Client: The target is MsrB from Bacteroidota, a peptide methionine sulfoxide reductase that repairs oxidized methionine. The site is mostly loops and strands, with a helix contributing.

Target sequence: MNWNDVLNYSKNNPAPDRQVKKSDAEWKQQLTPEQYRVTRHHGTEVPFSGEYCEAHSPGVYACVCCGTELFDSTLKFDSGTGWPSFTEPVKDNVIRYIKDSSYGMVRIEVLCNVCEAHLGHVFPDGPAPSGLRFCINSASLKKVDRSAVTT

Starting minibinder, 73 residues: GLSKEDLHNRGLDDLEAWTVIARRRGLNDELEPILAWVRKHASTPEAFDGQMEKIVPLFAKMFSKHGVRMDVP

The two are predicted to dock like this:
């Protein structure tokens, strides 16, 4: 997956395996105020404040709203930005890509493709091989730790 | 499409994020003129919404000079 794939997806998004639709009131009841503000109303968490900014343990990061697995810990890297960053999703159809022209900038917003929760944005300044940086709000994620790893 | 209210609130979140990042990078001397400009020209919600396209380049110039990523989630 590379930046050209992201641009192509923003024009024609992949079909999700399933859909989860709830009313705004139902989401508000299910989520904390910060999770609701970020995922349903496109908010941005304060940098360096999120639970997963410094997380390194093995696990899968799921959508906090619908539980869809989005990113694996092996795809996480330290970007120095104050938000968790990933090189690619666990598979292509879990993310929805939306062109975002806000403030005269051209960016690509990323949503959960199953429930349309706002996750963050993707940028072409990430590490090889993808060259991608998925810059994600911790408030949009719930980490599921893998079983204890022993050597 | 974001609603007008959601876009306004995201703009406020982004401004706070850029401010926090600048302070952590020790850029206070360059940050303060930008914040003074924002207070003077974007003191109401309507003025803020109309001025965000001017605010973004001010932060972008400062961050680019110091090799700092500006983009937020």
């Amino acid at each position: 997956m590379n930046w050209n794939d992201v641009l192509n997806y923003s024009k024609n998004n992949p079909a999700p395996d399933r859909q989860v639709k709830k009313s705004d009131a139902e989401w508000k009841q299910q989520l904390t105020p910060e999770q609701y503000r970020v995922t349903r109303h496109h908010g941005t968490e304060v940098p360096f404040s999120g639970e997963y900014c410094e997380a390194h343990s093995p696990g899968v990061y799921a959508c906090v709203c619908c539980g869809t697995e989005l990113f694996d810990s092996t795809l996480k890297f330290d970007s120095g930005t104050g938000w968790p960053s990933f090189t690619e999703p666990v598979k292509d159809n879990v993310i929805r890509y939306i062109k975002d022209s806000s403030y005269g900038m051209v960016r690509i917003e990323v949503l959960c493709n199953v429930c349309e929760a706002h996750l963050g944005h993707v940028f072409p300044d990430g590490p090889a091989p993808s060259g991608l940086r998925f810059c994600i709000n911790s408030a949009s994620l719930k980490k599921v730790d893998r079983s204890a790893v022993t050597t | 499409g974001l609603s007008k209210e959601d876009l306004h609130n995201r703009g406020l979140d982004d401004l706070e994020a850029w401010t926090v990042i600048a302070r952590r990078r020790g850029l206070n001397d360059e940050l303060e003129p930008i914040l003074a400009w924002v207070r003077k020209h974007a003191s109401t919600p309507e003025a803020f919404d109309g001025q965000m396209e001017k605010i973004v380049p001010l932060f972008a110039k400062m961050f680019s000079k110091h090799g700092v990523r500006m983009d937020v989630p």

How do they meet?

Consultant: Every structure and effect here is predicted, and none rests on a binding measurement. The binder's first helix lies along target H41, T44, P47, F48, W83 and Y103. Its third helix meets target Y103 and M105, and its tail reaches target W83, C135 and their neighbors.

Client: The first variant is R10Q+E53G. Binder R10 forms a salt bridge with target D100 near the like-charged R107, and binder E53 rests on target Y103.

Consultant: Predicted binding is about the same, so the starting design stays. Q10 hydrogen-bonds to the target's H42 backbone, perhaps offsetting the lost bridge, while G53 has no stable contact.

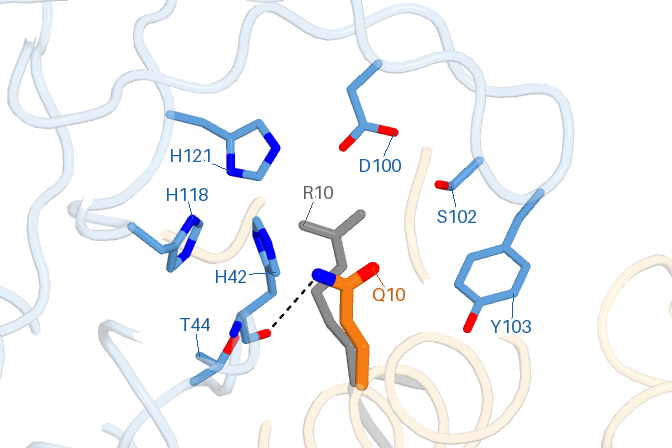
R10Q near target H42, D100 and S102, with the old side chain gray, the new one orange and target residues blue. Throughout, dashed lines are the polar contacts of just the one model drawn; the description keeps to bonds found in a majority of the models.

Client: What about I21V+P73G? Binder I21 touches target P47 and W83. The terminal P73 nestles against target T44, W83, C135, I136 and N137, its backbone hydrogen-bonded to T44.

Consultant: This variant is predicted to bind more weakly. V21 no longer reaches W83, and G73 adds backbone hydrogen bonds but loses the ring's packing. Reduced nonpolar contact is a likely cause, though neither mutation is isolated.

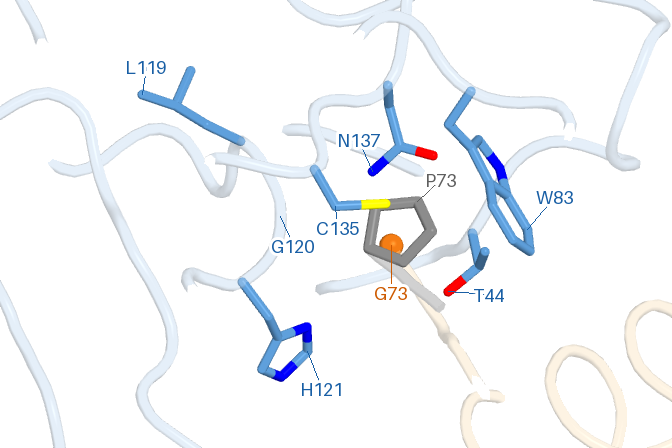
P73G among target T44, W83, H121, C135 and N137.

Client: And D14Y? In the binder's first helix, D14 only grazes target T44 and R107.

Consultant: It is predicted to bind more tightly and becomes the best design so far. Y14 lies against target T44, Y103, M105 and R107, and hydrogen-bonds to R107. The ring probably fills space that aspartate leaves open, with a hydroxyl suited to the partly polar surroundings.

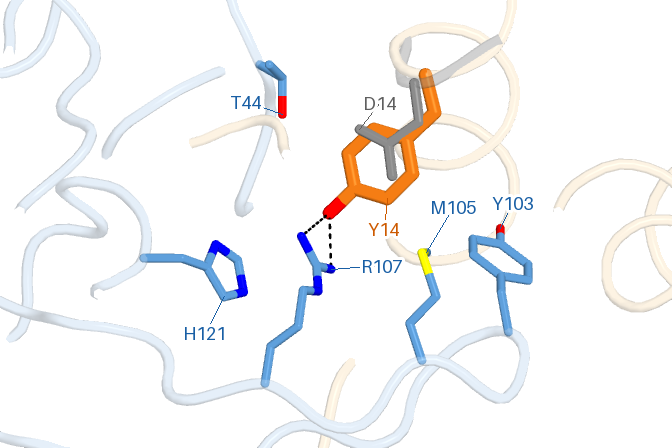
D14Y with target T44, Y103, M105 and R107.

Client: On that background, what does R69E+P73I do? Binder R69 pairs with target D125, touches T81 and R133, and hydrogen-bonds to target backbone. Binder P73 sits by target W83 and C135.

Consultant: The variant is predicted to bind far more weakly. The binder sits differently, and neither new residue keeps a stable contact. Reversing the charge near D125, replacing the compact ring, or both may unseat the tail.

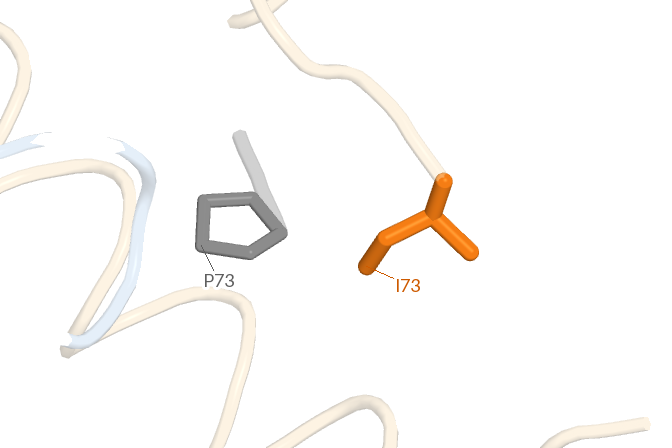
P73I, with the old binder laid onto the new pose and no target residue close enough to draw.

Client: How about P33E, in the binder's second helix? P33 has no lasting target contact.

Consultant: Expected binding hardly changes. E33 also stays clear of the target, which probably explains why, and the mutation is not kept.

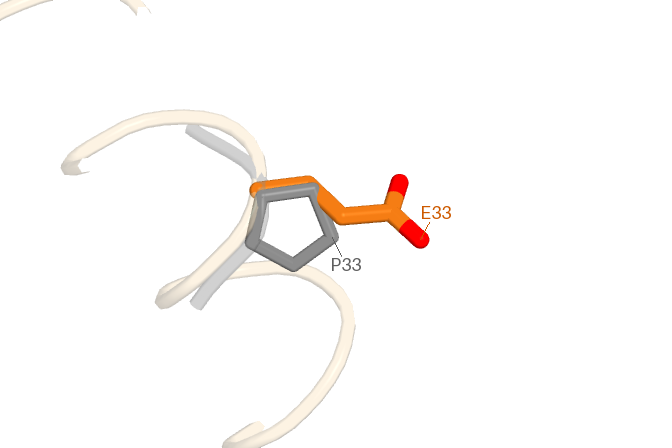
P33E, with no target residue near enough to show.

Client: M52F changes a third-helix residue that leans on target Y103. What follows?

Consultant: The prediction stays about level. F52 also leans on Y103, so either hydrophobic side chain seems to serve, despite some contact shifts at binder R10 and Y14.

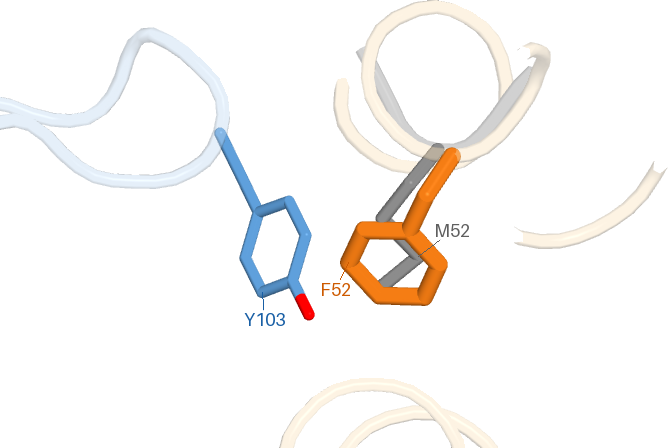
M52F beside target Y103.

Client: Consider A17W+V72H. Binder A17 faces target P47 and W83, while binder V72 touches W83 and hydrogen-bonds through its backbone to target R107.

Consultant: This pair is predicted to bind much more weakly. W17 and H72 meet the same partners, but binder Y14, W18 and I21 lose contact with target T44, M105 and W83, respectively. The bulky tryptophan may prop the helix away, although H72 could contribute.

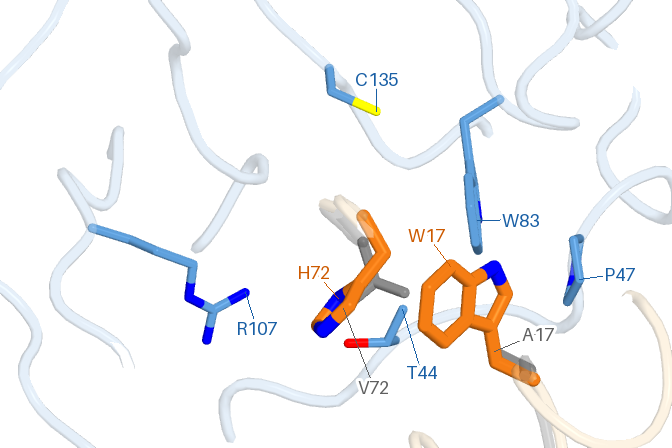
V72H and A17W with target T44, P47, W83 and R107.

Client: And L7A+A17L? Binder L7 meets target Y103 through packing and a backbone hydrogen bond, and A17 lies on target P47 and W83.

Consultant: It too is predicted to bind far more weakly. A7 keeps only the hydrogen bond. L17 extends to target T44, while binder D13 loses its packing there. Crowding at position 17 would fit both leucine and tryptophan, but each comes with another mutation.

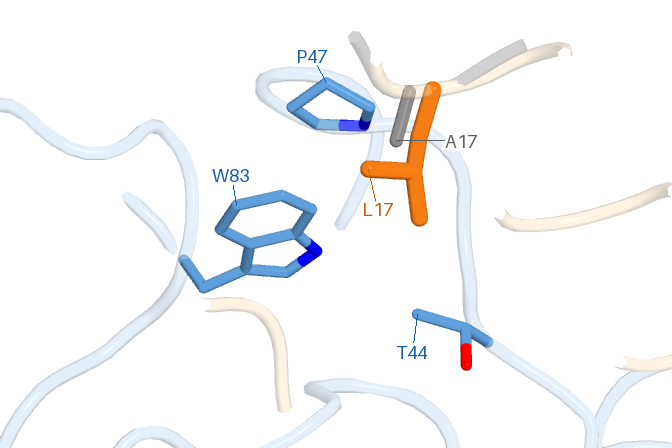
A17L against target T44, P47 and W83.

Client: What of E16K+E53Y? Binder E16 just brushes target V46, and E53 rests on target Y103.

Consultant: No appreciable change in binding is predicted. K16 settles against V46, and Y53 covers target Y103 and G104. These added contacts apparently bring little, and D14Y remains the only mutation carried forward.

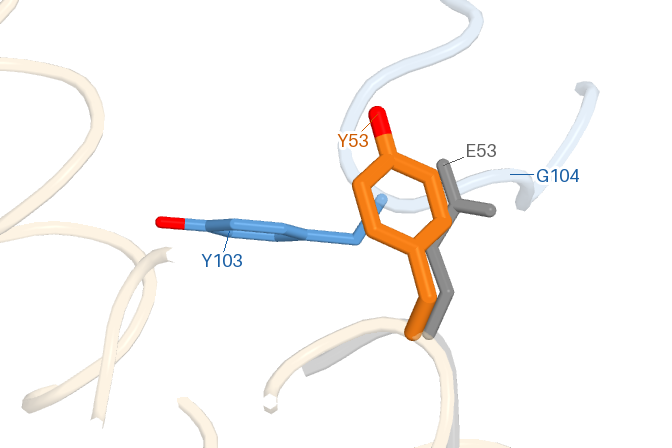
E53Y beside target Y103 and G104.

Client: Next is D71L. In the binder's tail, D71 touches target F123 and forms a salt bridge with target R133, close to the like-charged D125.

Consultant: With leucine, the design is predicted to bind more weakly. L71 merely skims D125 and R133. Losing the bridge and the F123 contact probably outweighs any relief from repulsion.

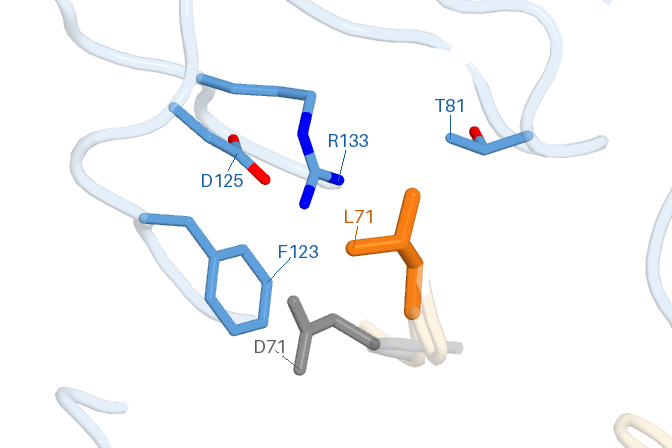
D71L near target F123, D125 and R133.

Client: How does R10K+V20A fare? Binder R10 now bridges to target D100 and E109 and hydrogen-bonds to the H42 backbone. Binder V20 touches target P47.

Consultant: It is predicted to bind about as tightly as the best design so far. K10 keeps the D100 bridge and hydrogen-bonds to target S102, and A20 still reaches P47. Both seem adequate substitutes, but neither is adopted.

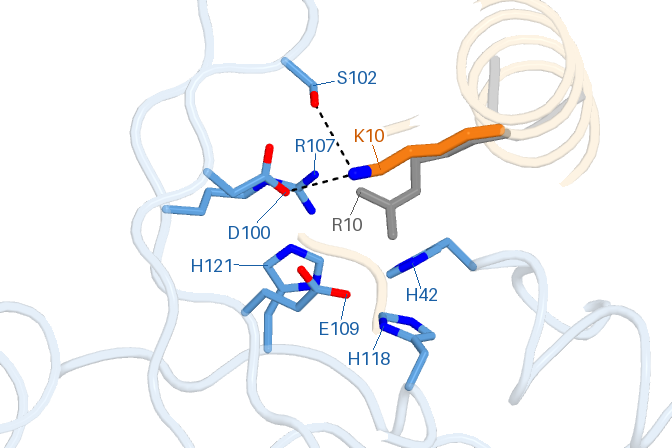
R10K with target H42, D100, S102 and E109.

Client: What about L7E+P57A? Binder L7 lies against target Y103, while P57, in the third helix, has no stable target contact.

Consultant: This variant is predicted to bind more tightly, and both mutations join D14Y in the best design so far. E7 keeps the packing and backbone hydrogen bond to Y103, and A57 stays off the target. Binder R10 trades target H42 and E109 for S102, and binder W18 leaves target M105. These contacts do not explain the gain. Removing a proline may steady the helix, but neither mutation can be credited alone.

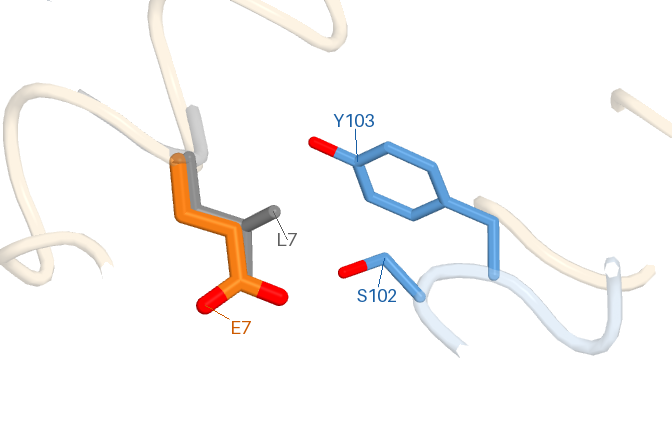
L7E beside target S102 and Y103.

Client: From there, what does E53I+P73R do? Binder E53 touches target Y103 and G104, and P73 contacts target T44, W83 and C135 through N137.

Consultant: The result is predicted to bind far more weakly. I53 loses G104, and R73 loses target I136 while keeping proline's other partners. The contact changes look modest for such a drop, but a long, charged side chain may suit proline's niche poorly.

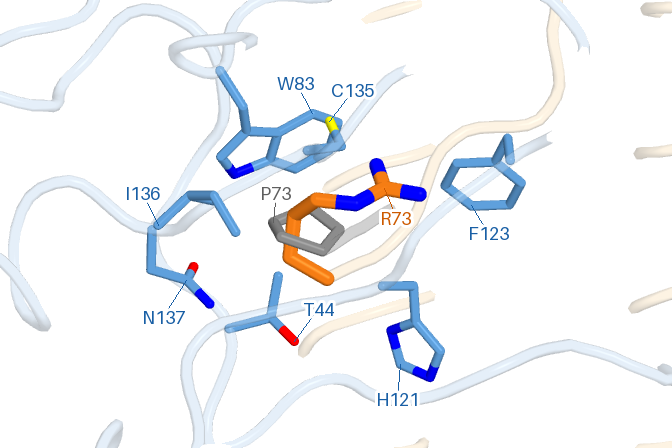
P73R among target T44, W83, C135, I136 and N137.

Client: And S43P? Binder S43 sits in a loop without lasting target contact.

Consultant: Predicted binding is essentially unchanged. P43 makes no stable contact either, and the loop seems to tolerate it.

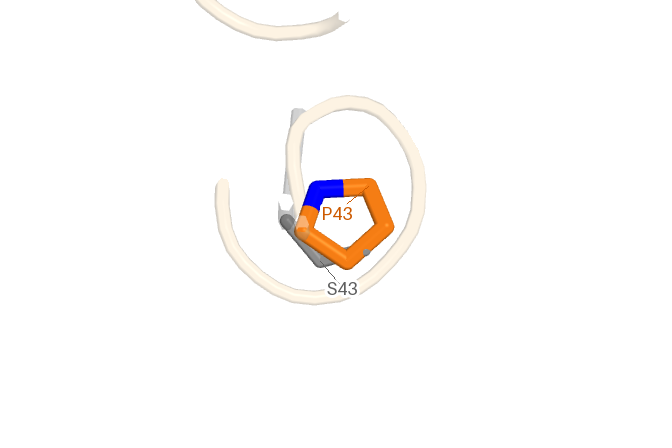
S43P, with no target residue within drawing range.

Client: What happens with D71P, given binder D71's contacts with target F123 and R133?

Consultant: That design is predicted to bind more weakly. P71 moves onto target W83, binder V72 shifts from W83 to target M105, and binder P73 loses its hydrogen bond to target T44. As with leucine, the missing salt bridge and F123 contact are plausible causes, here alongside a rearranged tail.

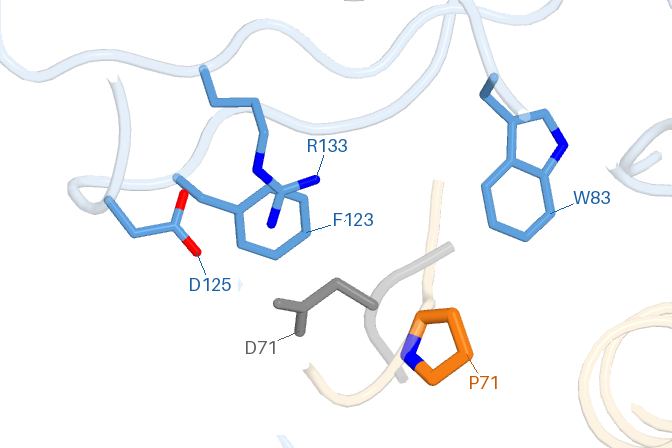
D71P with target W83, F123, D125 and R133.

Client: How about R10L? Binder R10 currently pairs with target D100 and hydrogen-bonds to target S102.

Consultant: The leucine variant is predicted to bind more weakly. L10 only brushes target H42, G43, T44 and Y103, and binder Y14 stops packing against target R107. Since the glutamine and lysine variants hold level, this position probably needs polar bonding more than a positive charge as such.

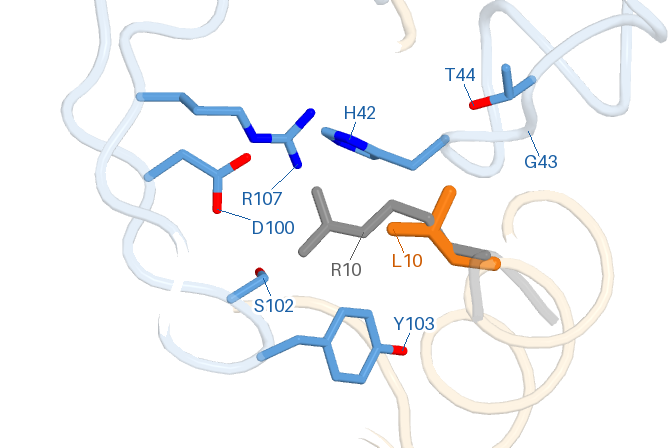
R10L near target H42, T44, D100, S102 and Y103.

Client: Take R25A+V72I. Binder R25 scarcely reaches target G80, and V72 rests on target W83.

Consultant: Modelled binding is much the same. A25 has no stable contact, while I72 keeps W83, adds target T44 and hydrogen-bonds through its backbone to target R107. Binder Y14 and P73 each lose an interaction with T44, so gains and losses may cancel.

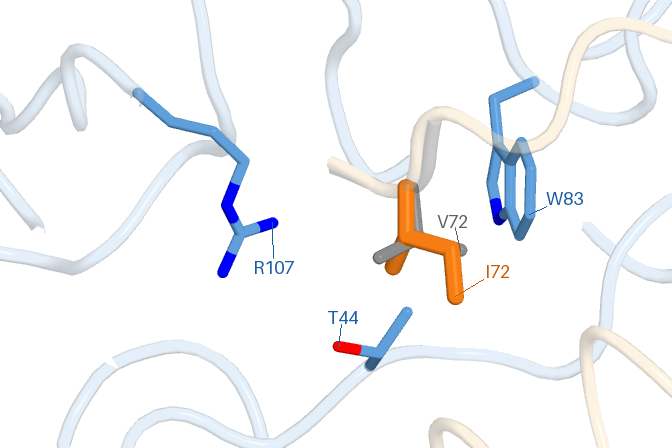
V72I with target T44, W83 and R107.

Client: What does E53I do alone, where binder E53 meets target Y103 and G104?

Consultant: It leaves predicted binding about where it is. I53 keeps Y103 and gives up G104, apparently at little cost. That points to P73R as the main source of the large loss in E53I+P73R.

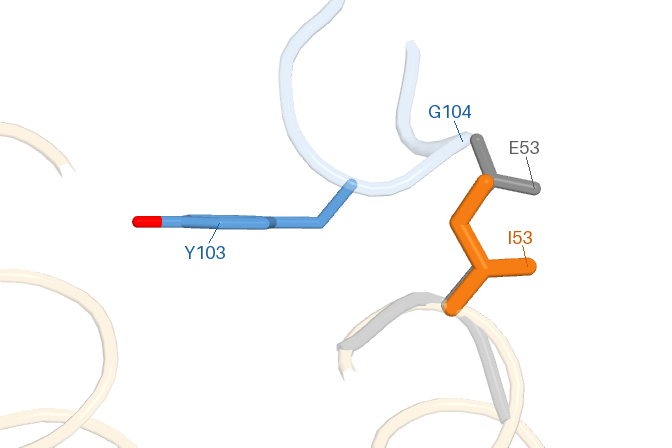
E53I beside target Y103 and G104.

Client: And K40R? Binder K40, in the second helix, makes no lasting target contact.

Consultant: No real difference in binding is expected. R40 preserves the charge and likewise stays off the target, so presumably the interface is little affected.

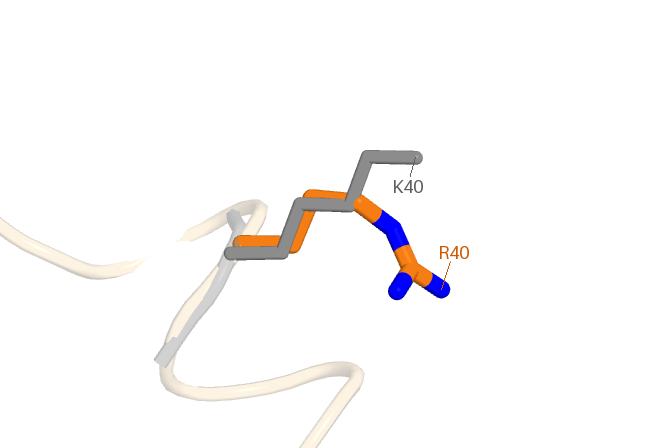
K40R, with no target residue close enough to appear.

Client: Which design is best overall?

Consultant: The one carrying L7E+D14Y+P57A, which is predicted to bind far more tightly than the start, with a confidently modelled interface.

Final sequence: GLSKEDEHNRGLDYLEAWTVIARRRGLNDELEPILAWVRKHASTPEAFDGQMEKIVALFAKMFSKHGVRMDVP

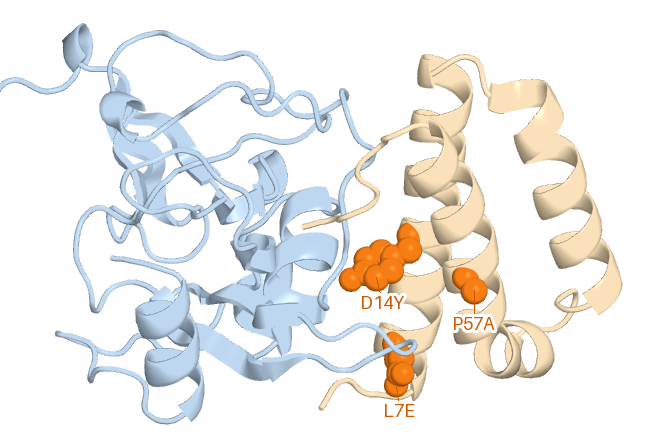
The whole final complex, with the target pale blue, the binder pale orange and side chains that differ from the start as orange spheres.

Client: So what does this target want from a binder?

Consultant: The predictions favor an interface carried by the binder's first helix and tail. On the helix, the clearest gain is tyrosine at 14, among target T44, Y103, M105 and R107. Position 10 suits a polar side chain near target D100 and S102. Position 17 appears to need a small one against target P47 and W83, though that evidence comes from paired mutations. Binder E7 and A57 are favored as a pair.

In the tail, the predictions favor aspartate at 71, opposite target R133, and proline at 73, against target W83 and C135. Binder positions 52 and 53, beside target Y103, tolerate the substitutions tried, and mutations at 33, 40 and 43, away from the target, make little difference. The changes to avoid, by these predictions, are added bulk at 17, a nonpolar residue at 10 or 71, and replacement of the terminal proline.